# Fitting a minibinder to cytochrome c

This site on a Pseudomonadota cytochrome c poses a mixed chemical problem: a binder must accommodate polar histidines, an arginine, exposed loop backbone and small hydrophobic patches all at once. Every structure and binding effect described here is a computed prediction, not a measurement.

Target sequence: MRLKTHFCTTALIALSASLLACQEPAEPEAPVPGRWYTATQASSGEGLFQAHCASCHGDRAQGLAEDWRKTDADGNYPPPPLNGSAHAWHHPMAVLQRTIVNGGAPVSGVMPGFGETLSEAEVRAVIAYFQSLWADETYARWQEINAR

Starting binder, 67 residues: QLSPAEVWYDTLTLALDNPSAVSEAELDELERAFDAVEAGEDVSRYPAQDRRAIKSLKAMLAEVRAQ

The predicted pose of the binder on its target:
Amino acid sequence: MRLKTHFCTTALIALSASLLACQEPAEPEAPVPGRWYTATQASSGEGLFQAHCASCHGDRAQGLAEDWRKTDADGNYPPPPLNGSAHAWHHPMAVLQRTIVNGGAPVSGVMPGFGETLSEAEVRAVIAYFQSLWADETYARWQEINAR
Amino acid sequence: QLSPAEVWYDTLTLALDNPSAVSEAELDELERAFDAVEAGEDVSRYPAQDRRAIKSLKAMLAEVRAQ
Repeated sequence: MRLKTHFCTTALIALSASLLACQEPAEPEAPVPGRWYTATQASSGEGLFQAHCASCHGDRAQGLAEDWRKTDADGNYPPPPLNGSAHAWHHPMAVLQRTIVNGGAPVSGVMPGFGETLSEAEVRAVIAYFQSLWADETYARWQEINAR
Repeated sequence: QLSPAEVWYDTLTLALDNPSAVSEAELDELERAFDAVEAGEDVSRYPAQDRRAIKSLKAMLAEVRAQ
């Protein structure tokens, strides 16, 4: 006769649910001091800028044309600097966003629209990146324009 | 400095975003400027890109006024 050993399987009822329940809701990242955007938005925007914008605006948003104020032989303005050295800081946020989404078509410009390529959040991240290149004085001037 | 078409586009974009940001008198001034350029007035004052933009900017003005 074989003796059957009854042993309680001490199921380590792992409180695995307890480990999952210890996750706090992620707190929103704070904006860069004095800016609207977070460091994460600017960093992700850099990657998007390099992929979609830099071939025309330069790797550091410096522009590629000798004089961005002059039209070319076809009567087109070249892609301007976006690093704060030109006139991008004159545009309120709504204009910056619409210009990236629609491209240059509303002003008969040659810039392609990115509304089908970039999400609304990705458009904001691109703007965060090139605004991160702006000196604080230039950004403060933009805030005044943007608040209108 | 902004180009002529950029100045007009910024004004109309603000008006689409907030109708009270731009007065009817300002919109009337834009319309008169667009009509003058489209009629061939002041051609020497405006680069070709800015002159080509007038048709699109007039459509945008109509959108502003329809809201």

Changes always refer to the binder, and its partners on the other side are marked as the target's.

## 1. D10N and D17E

Problem: In helix 1, D10 hydrogen-bonds to target H91 and contacts V95, while D17 rests on target A94. Keep or toss D10N with D17E?

Solution: Keep; predicted binding improves, making this the working design. N10 adds a hydrogen bond to target H90's backbone, and E17 forms a salt bridge with target R98. An amide donor and a longer acid plausibly both help, though neither is tested alone.

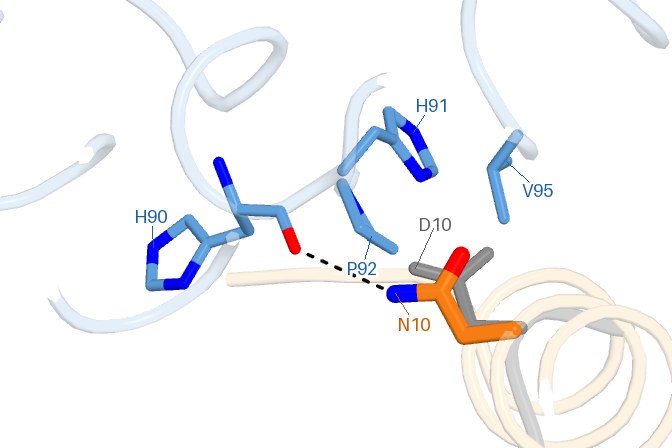
D10N near target H90, H91, P92 and V95, with the old side chain gray, the new one orange and target residues blue. Here and below, any dashes link polar atoms that lie close in one sampled model; a bond that most other predictions lack is treated as absent in the text.

## 2. L2P

Problem: L2, in the N-terminal loop, lies against target H87, H90 and H91. How would affinity compare with L2P?

Solution: Predicted affinity is much lower. P2 misses target H91, and N10 loses its bond to target H90. Proline's rigid backbone may distort the approach to the histidines.

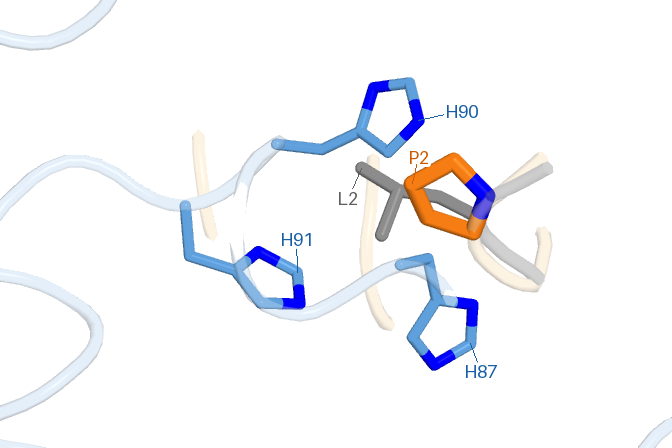
L2P beside target H87, H90 and H91.

## 3. E17A and A53F

Problem: E17 pairs with target R98, and A53 in helix 3 contacts target V107. Is binding preserved, improved or reduced by E17A with A53F?

Solution: It is sharply reduced in the prediction, and no reliable complex emerges. Alanine cannot form the salt bridge, and phenylalanine may crowd target V107; either could be responsible.

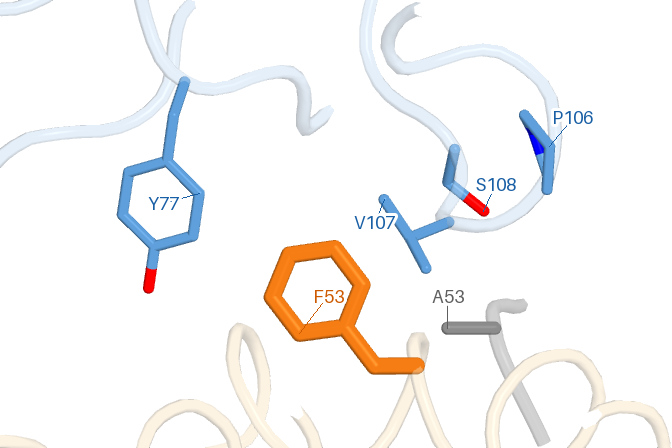
A53F near target Y77, P106, V107 and S108.

## 4. Q1K and L57I

Problem: Q1's backbone hydrogen-bonds to target H87, while L57 in helix 3 grazes target P106. How would Q1K with L57I alter engagement?

Solution: Modelled engagement weakens greatly. Both contacts persist, so they leave the drop unexplained.

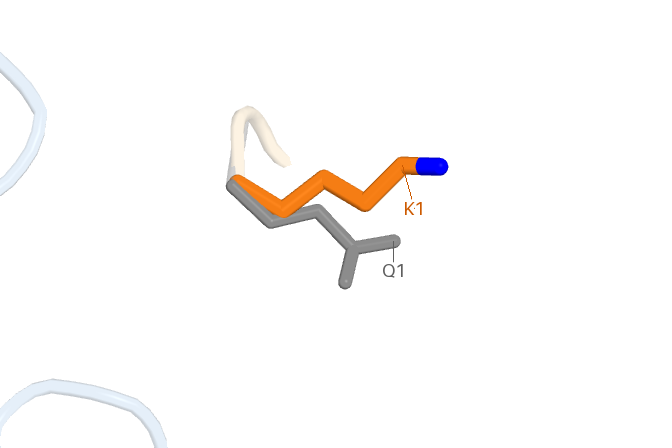
Q1K, with no target residue near enough to draw.

## 5. R52K and A53K

Problem: In helix 3, R52 hydrogen-bonds to target N76 and S108, and A53 meets target V107. Should R52K with A53K bind less well?

Solution: Yes, far weaker binding is predicted, without a dependable pose. Lysine lacks arginine's broad hydrogen-bonding group, and a charge at 53 may suit the neighboring valine poorly.

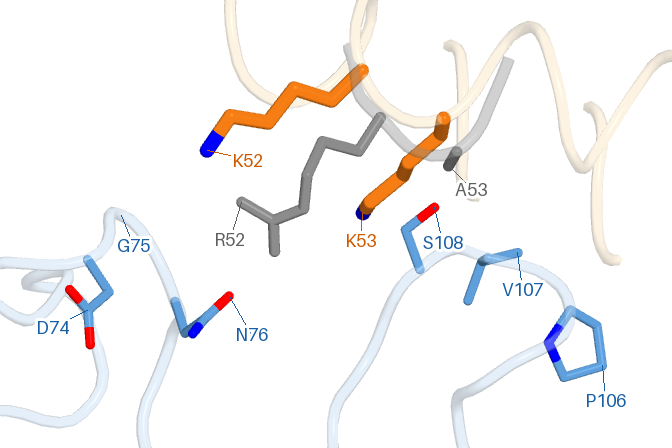
R52K and A53K near target N76, V107 and S108.

## 6. E6V

Problem: E6, in helix 1, hydrogen-bonds to target H87 and leans on H91. Keep or toss E6V?

Solution: Toss; computed binding worsens greatly. V6 only brushes target H91 and V107. Three other links vanish: Q1 to target H87, N10 to target H90 and E17 to target R98. Glutamate's reach and polarity probably hold this helix in position.

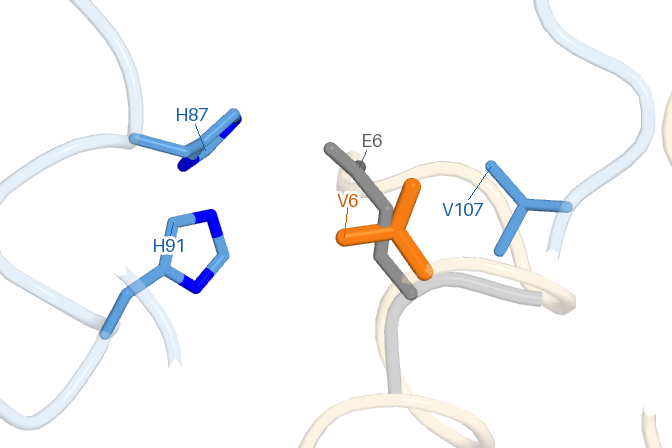
E6V beside target H87, H91 and V107.

## 7. L2R

Problem: L2 contacts the three target histidines H87, H90 and H91. Imagine a variant differing only by L2R: how does its affinity compare?

Solution: Predicted affinity is lower. R2 reaches target W68, Y77, P78 and P80, but E6 loses its packing against target H91, and Y9 against target V95. The new contacts seem to come at the cost of helix 1's fit.

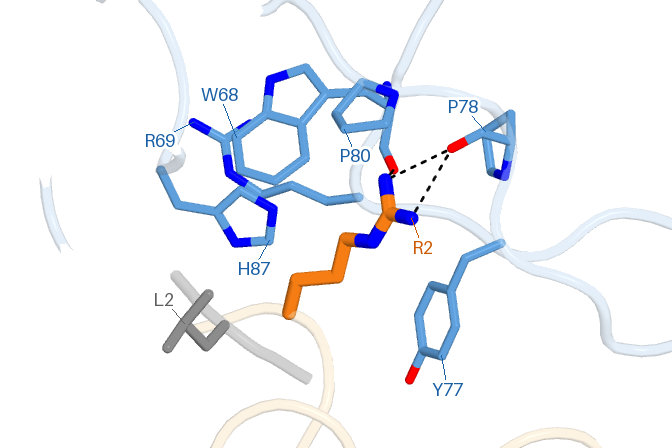
L2R near target W68, Y77, P78, P80 and H87, with the old binder laid onto the new pose.

## 8. A5V

Problem: A5, in helix 1, touches target V107. Is binding preserved, improved or reduced by A5V?

Solution: Predicted binding improves, and the working design takes V5. It still meets target V107, while E6 gains packing against target H87 and Y9 a hydrogen bond to target T99. L2, S3 and T13 each shed a contact. The larger hydrophobic group likely fits better and shifts the helix slightly.

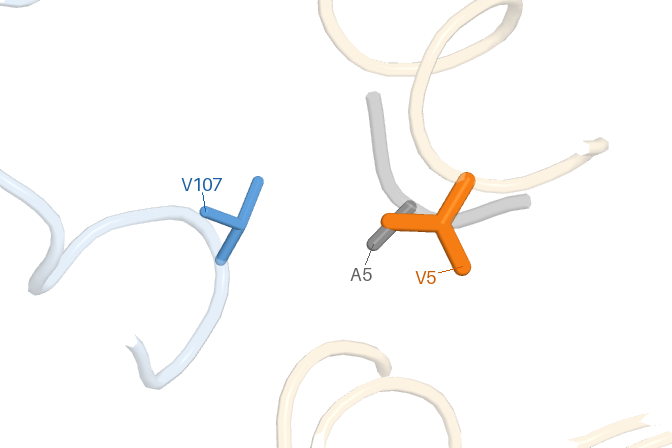
A5V beside target V107.

## 9. Q1Y and L2Q

Problem: Q1 now just skims target H87, and L2 rests on target H87 and H90. What would Q1Y with L2Q do to engagement?

Solution: It is expected to weaken markedly, although Y1's backbone bonds to target H87 and Q2 bonds to target H90. Position 2 may prefer a hydrophobic group, but tyrosine's effect cannot be separated.

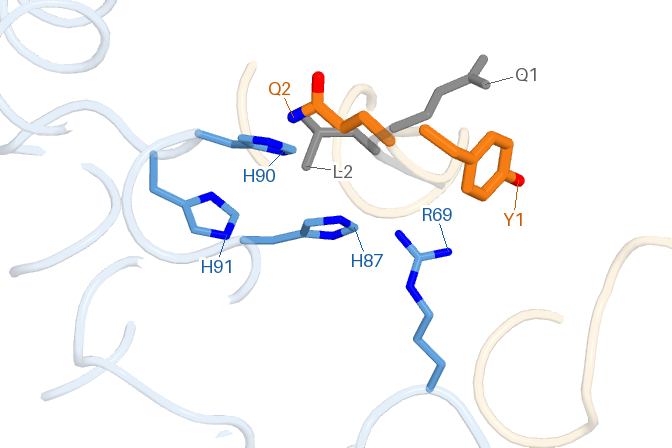
L2Q and Q1Y near target H87, H90 and H91.

## 10. S56T

Problem: S56, in helix 3, sits against target P106. Would one anticipate weaker binding from S56T?

Solution: Yes, much weaker binding is predicted. T56 still meets target P106, and P47 gains contact with target T71. The contacts offer no clear cause, though branching may be awkward here.

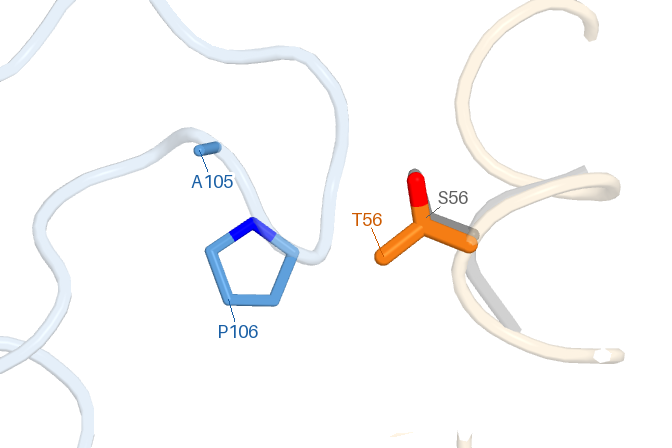
S56T beside target A105 and P106.

## 11. P47F and S56L

Problem: P47, in the loop before helix 3, lightly touches target T71 and Y77; S56 contacts target P106. Keep or toss P47F with S56L?

Solution: Toss; predicted binding falls steeply, with no trustworthy pose. Extra bulk at 56 could explain this and the threonine result, but losing proline may also unsettle the loop.

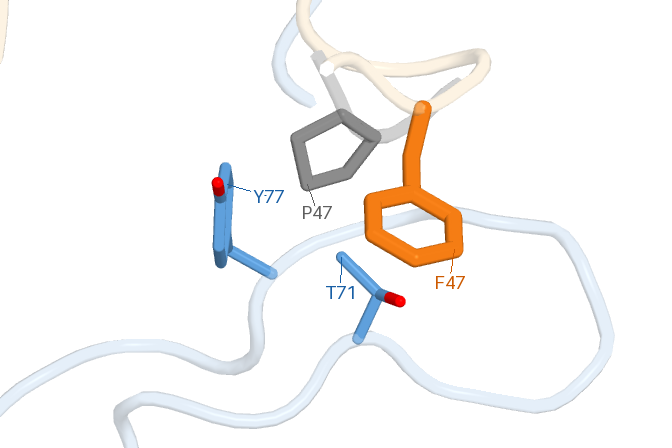
P47F near target T71 and Y77, with the variant laid onto the earlier design's pose.

## 12. R52K and L57F

Problem: R52 bonds to target N76 and S108, and L57 is at the edge of target P106. How would affinity compare with R52K and L57F?

Solution: Modelled affinity is lower. F57 reaches target V107, but K52 makes only a backbone hydrogen bond to target S108. Q49 loses its bond to target G75, and Y9 its bond to target T99. Lisine-for-arginine exchange probably thins the polar network, though F57 may contribute.

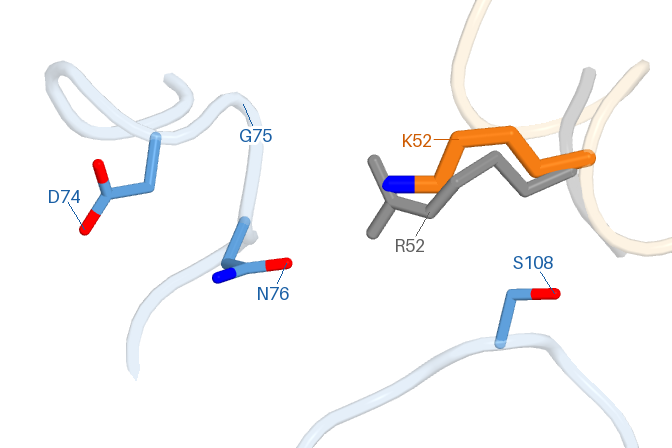
R52K near target D74, G75, N76 and S108.

## 13. A48L and R52M

Problem: In helix 3, A48 lies against target G75, near R52's bonds to target N76 and S108. Do A48L and R52M preserve, improve or reduce binding?

Solution: They greatly reduce predicted binding, leaving the pose uncertain. Methionine cannot replace arginine's hydrogen bonds, and leucine may crowd the target loop.

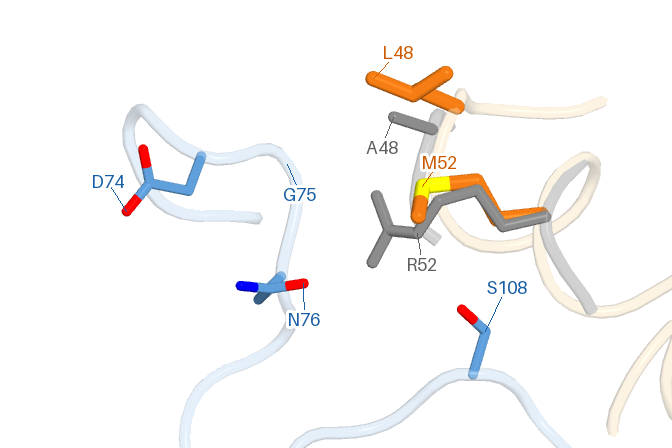
R52M and A48L near target G75, N76 and S108, with the variant laid onto the earlier design's pose.

## 14. L14F and E63Y

Problem: L14 in helix 1 contacts target P92 and V95, while E63 in helix 3 grazes target R98. How would L14F with E63Y affect engagement?

Solution: Computed engagement drops sharply, and no convincing complex forms. Phenylalanine may overfill leucine's space, or losing an acid near target R98 may matter.

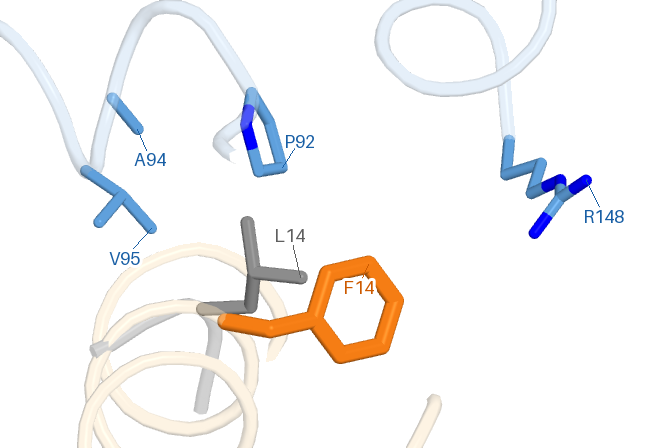
L14F near target P92, A94 and V95, with the variant laid onto the earlier design's pose.

## 15. Q1V and L16P

Problem: Q1 brushes target H87, and L16 in helix 1 brushes target R98. Should Q1V with L16P bind less well?

Solution: Yes, the prediction is far weaker binding. V1 skims the histidines, P16 makes no lasting contact, and N10 loses its bond to target H90. Proline plausibly disrupts the helix, although it is not tested alone.

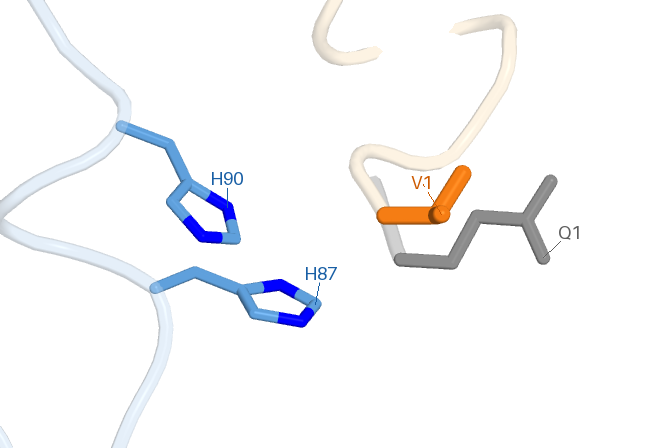
Q1V beside target H87 and H90.

## 16. L2I and S3T

Problem: In the N-terminal loop, L2 contacts target H87 and H90, while S3 has no stable partner. Keep or toss L2I with S3T?

Solution: Keep; predicted binding improves, and both changes enter the working design. I2 rests on target H90, T3 grazes target H87, and R52 gains a bond to target G75's backbone. These branched residues may steady the loop, but their separate effects are unknown.

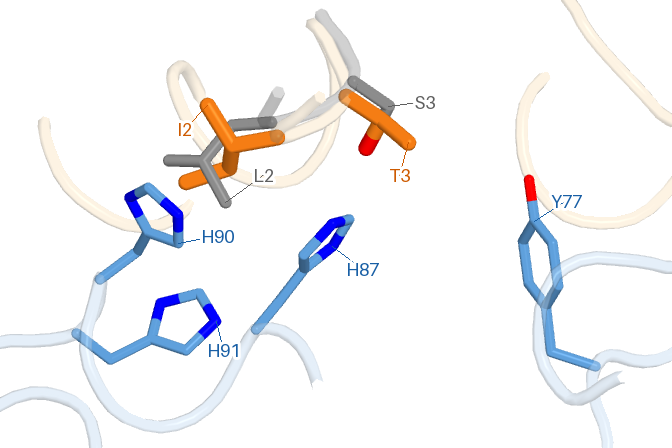
L2I and S3T near target Y77, H87, H90 and H91.

## What this target wants

The best design combines L2I, S3T, A5V, D10N and D17E. It is predicted to bind far better than the start, with a confidently modelled interface.

Final binder: QITPVEVWYNTLTLALENPSAVSEAELDELERAFDAVEAGEDVSRYPAQDRRAIKSLKAMLAEVRAQ

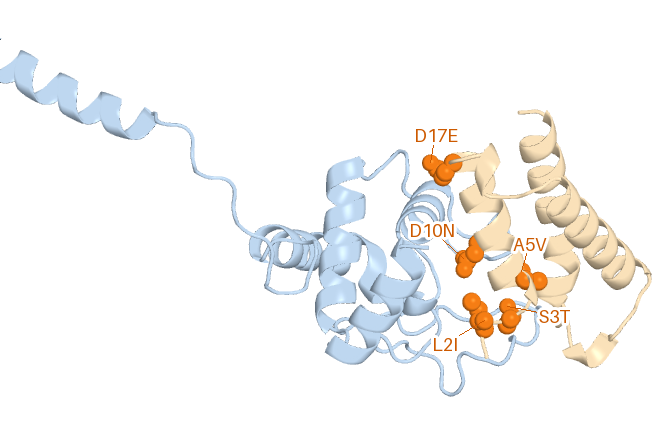
The final complex, with the target pale blue, the binder pale orange and side chains that differ from the start as orange spheres.

Around helix 1, the predictions favor polar partners for the target's histidines, E6 and N10, and a long acid, E17, for target R98. Aliphatic I2, V5 and L14 cover target H90, V107 and P92 respectively. Y9 spans target V95, P106 and V107 while bonding to T99.

In helix 3, they favor Q49, D50 and R52 hydrogen-bonding to the target loops around G75–Y77 and V107–S108, with small residues at 48, 53 and 56. They argue against proline at 2, valine at 6 and threonine at 56. Replacing R52, enlarging those small residues and putting proline within helix 1 also look unfavorable, though that evidence comes mostly from paired changes.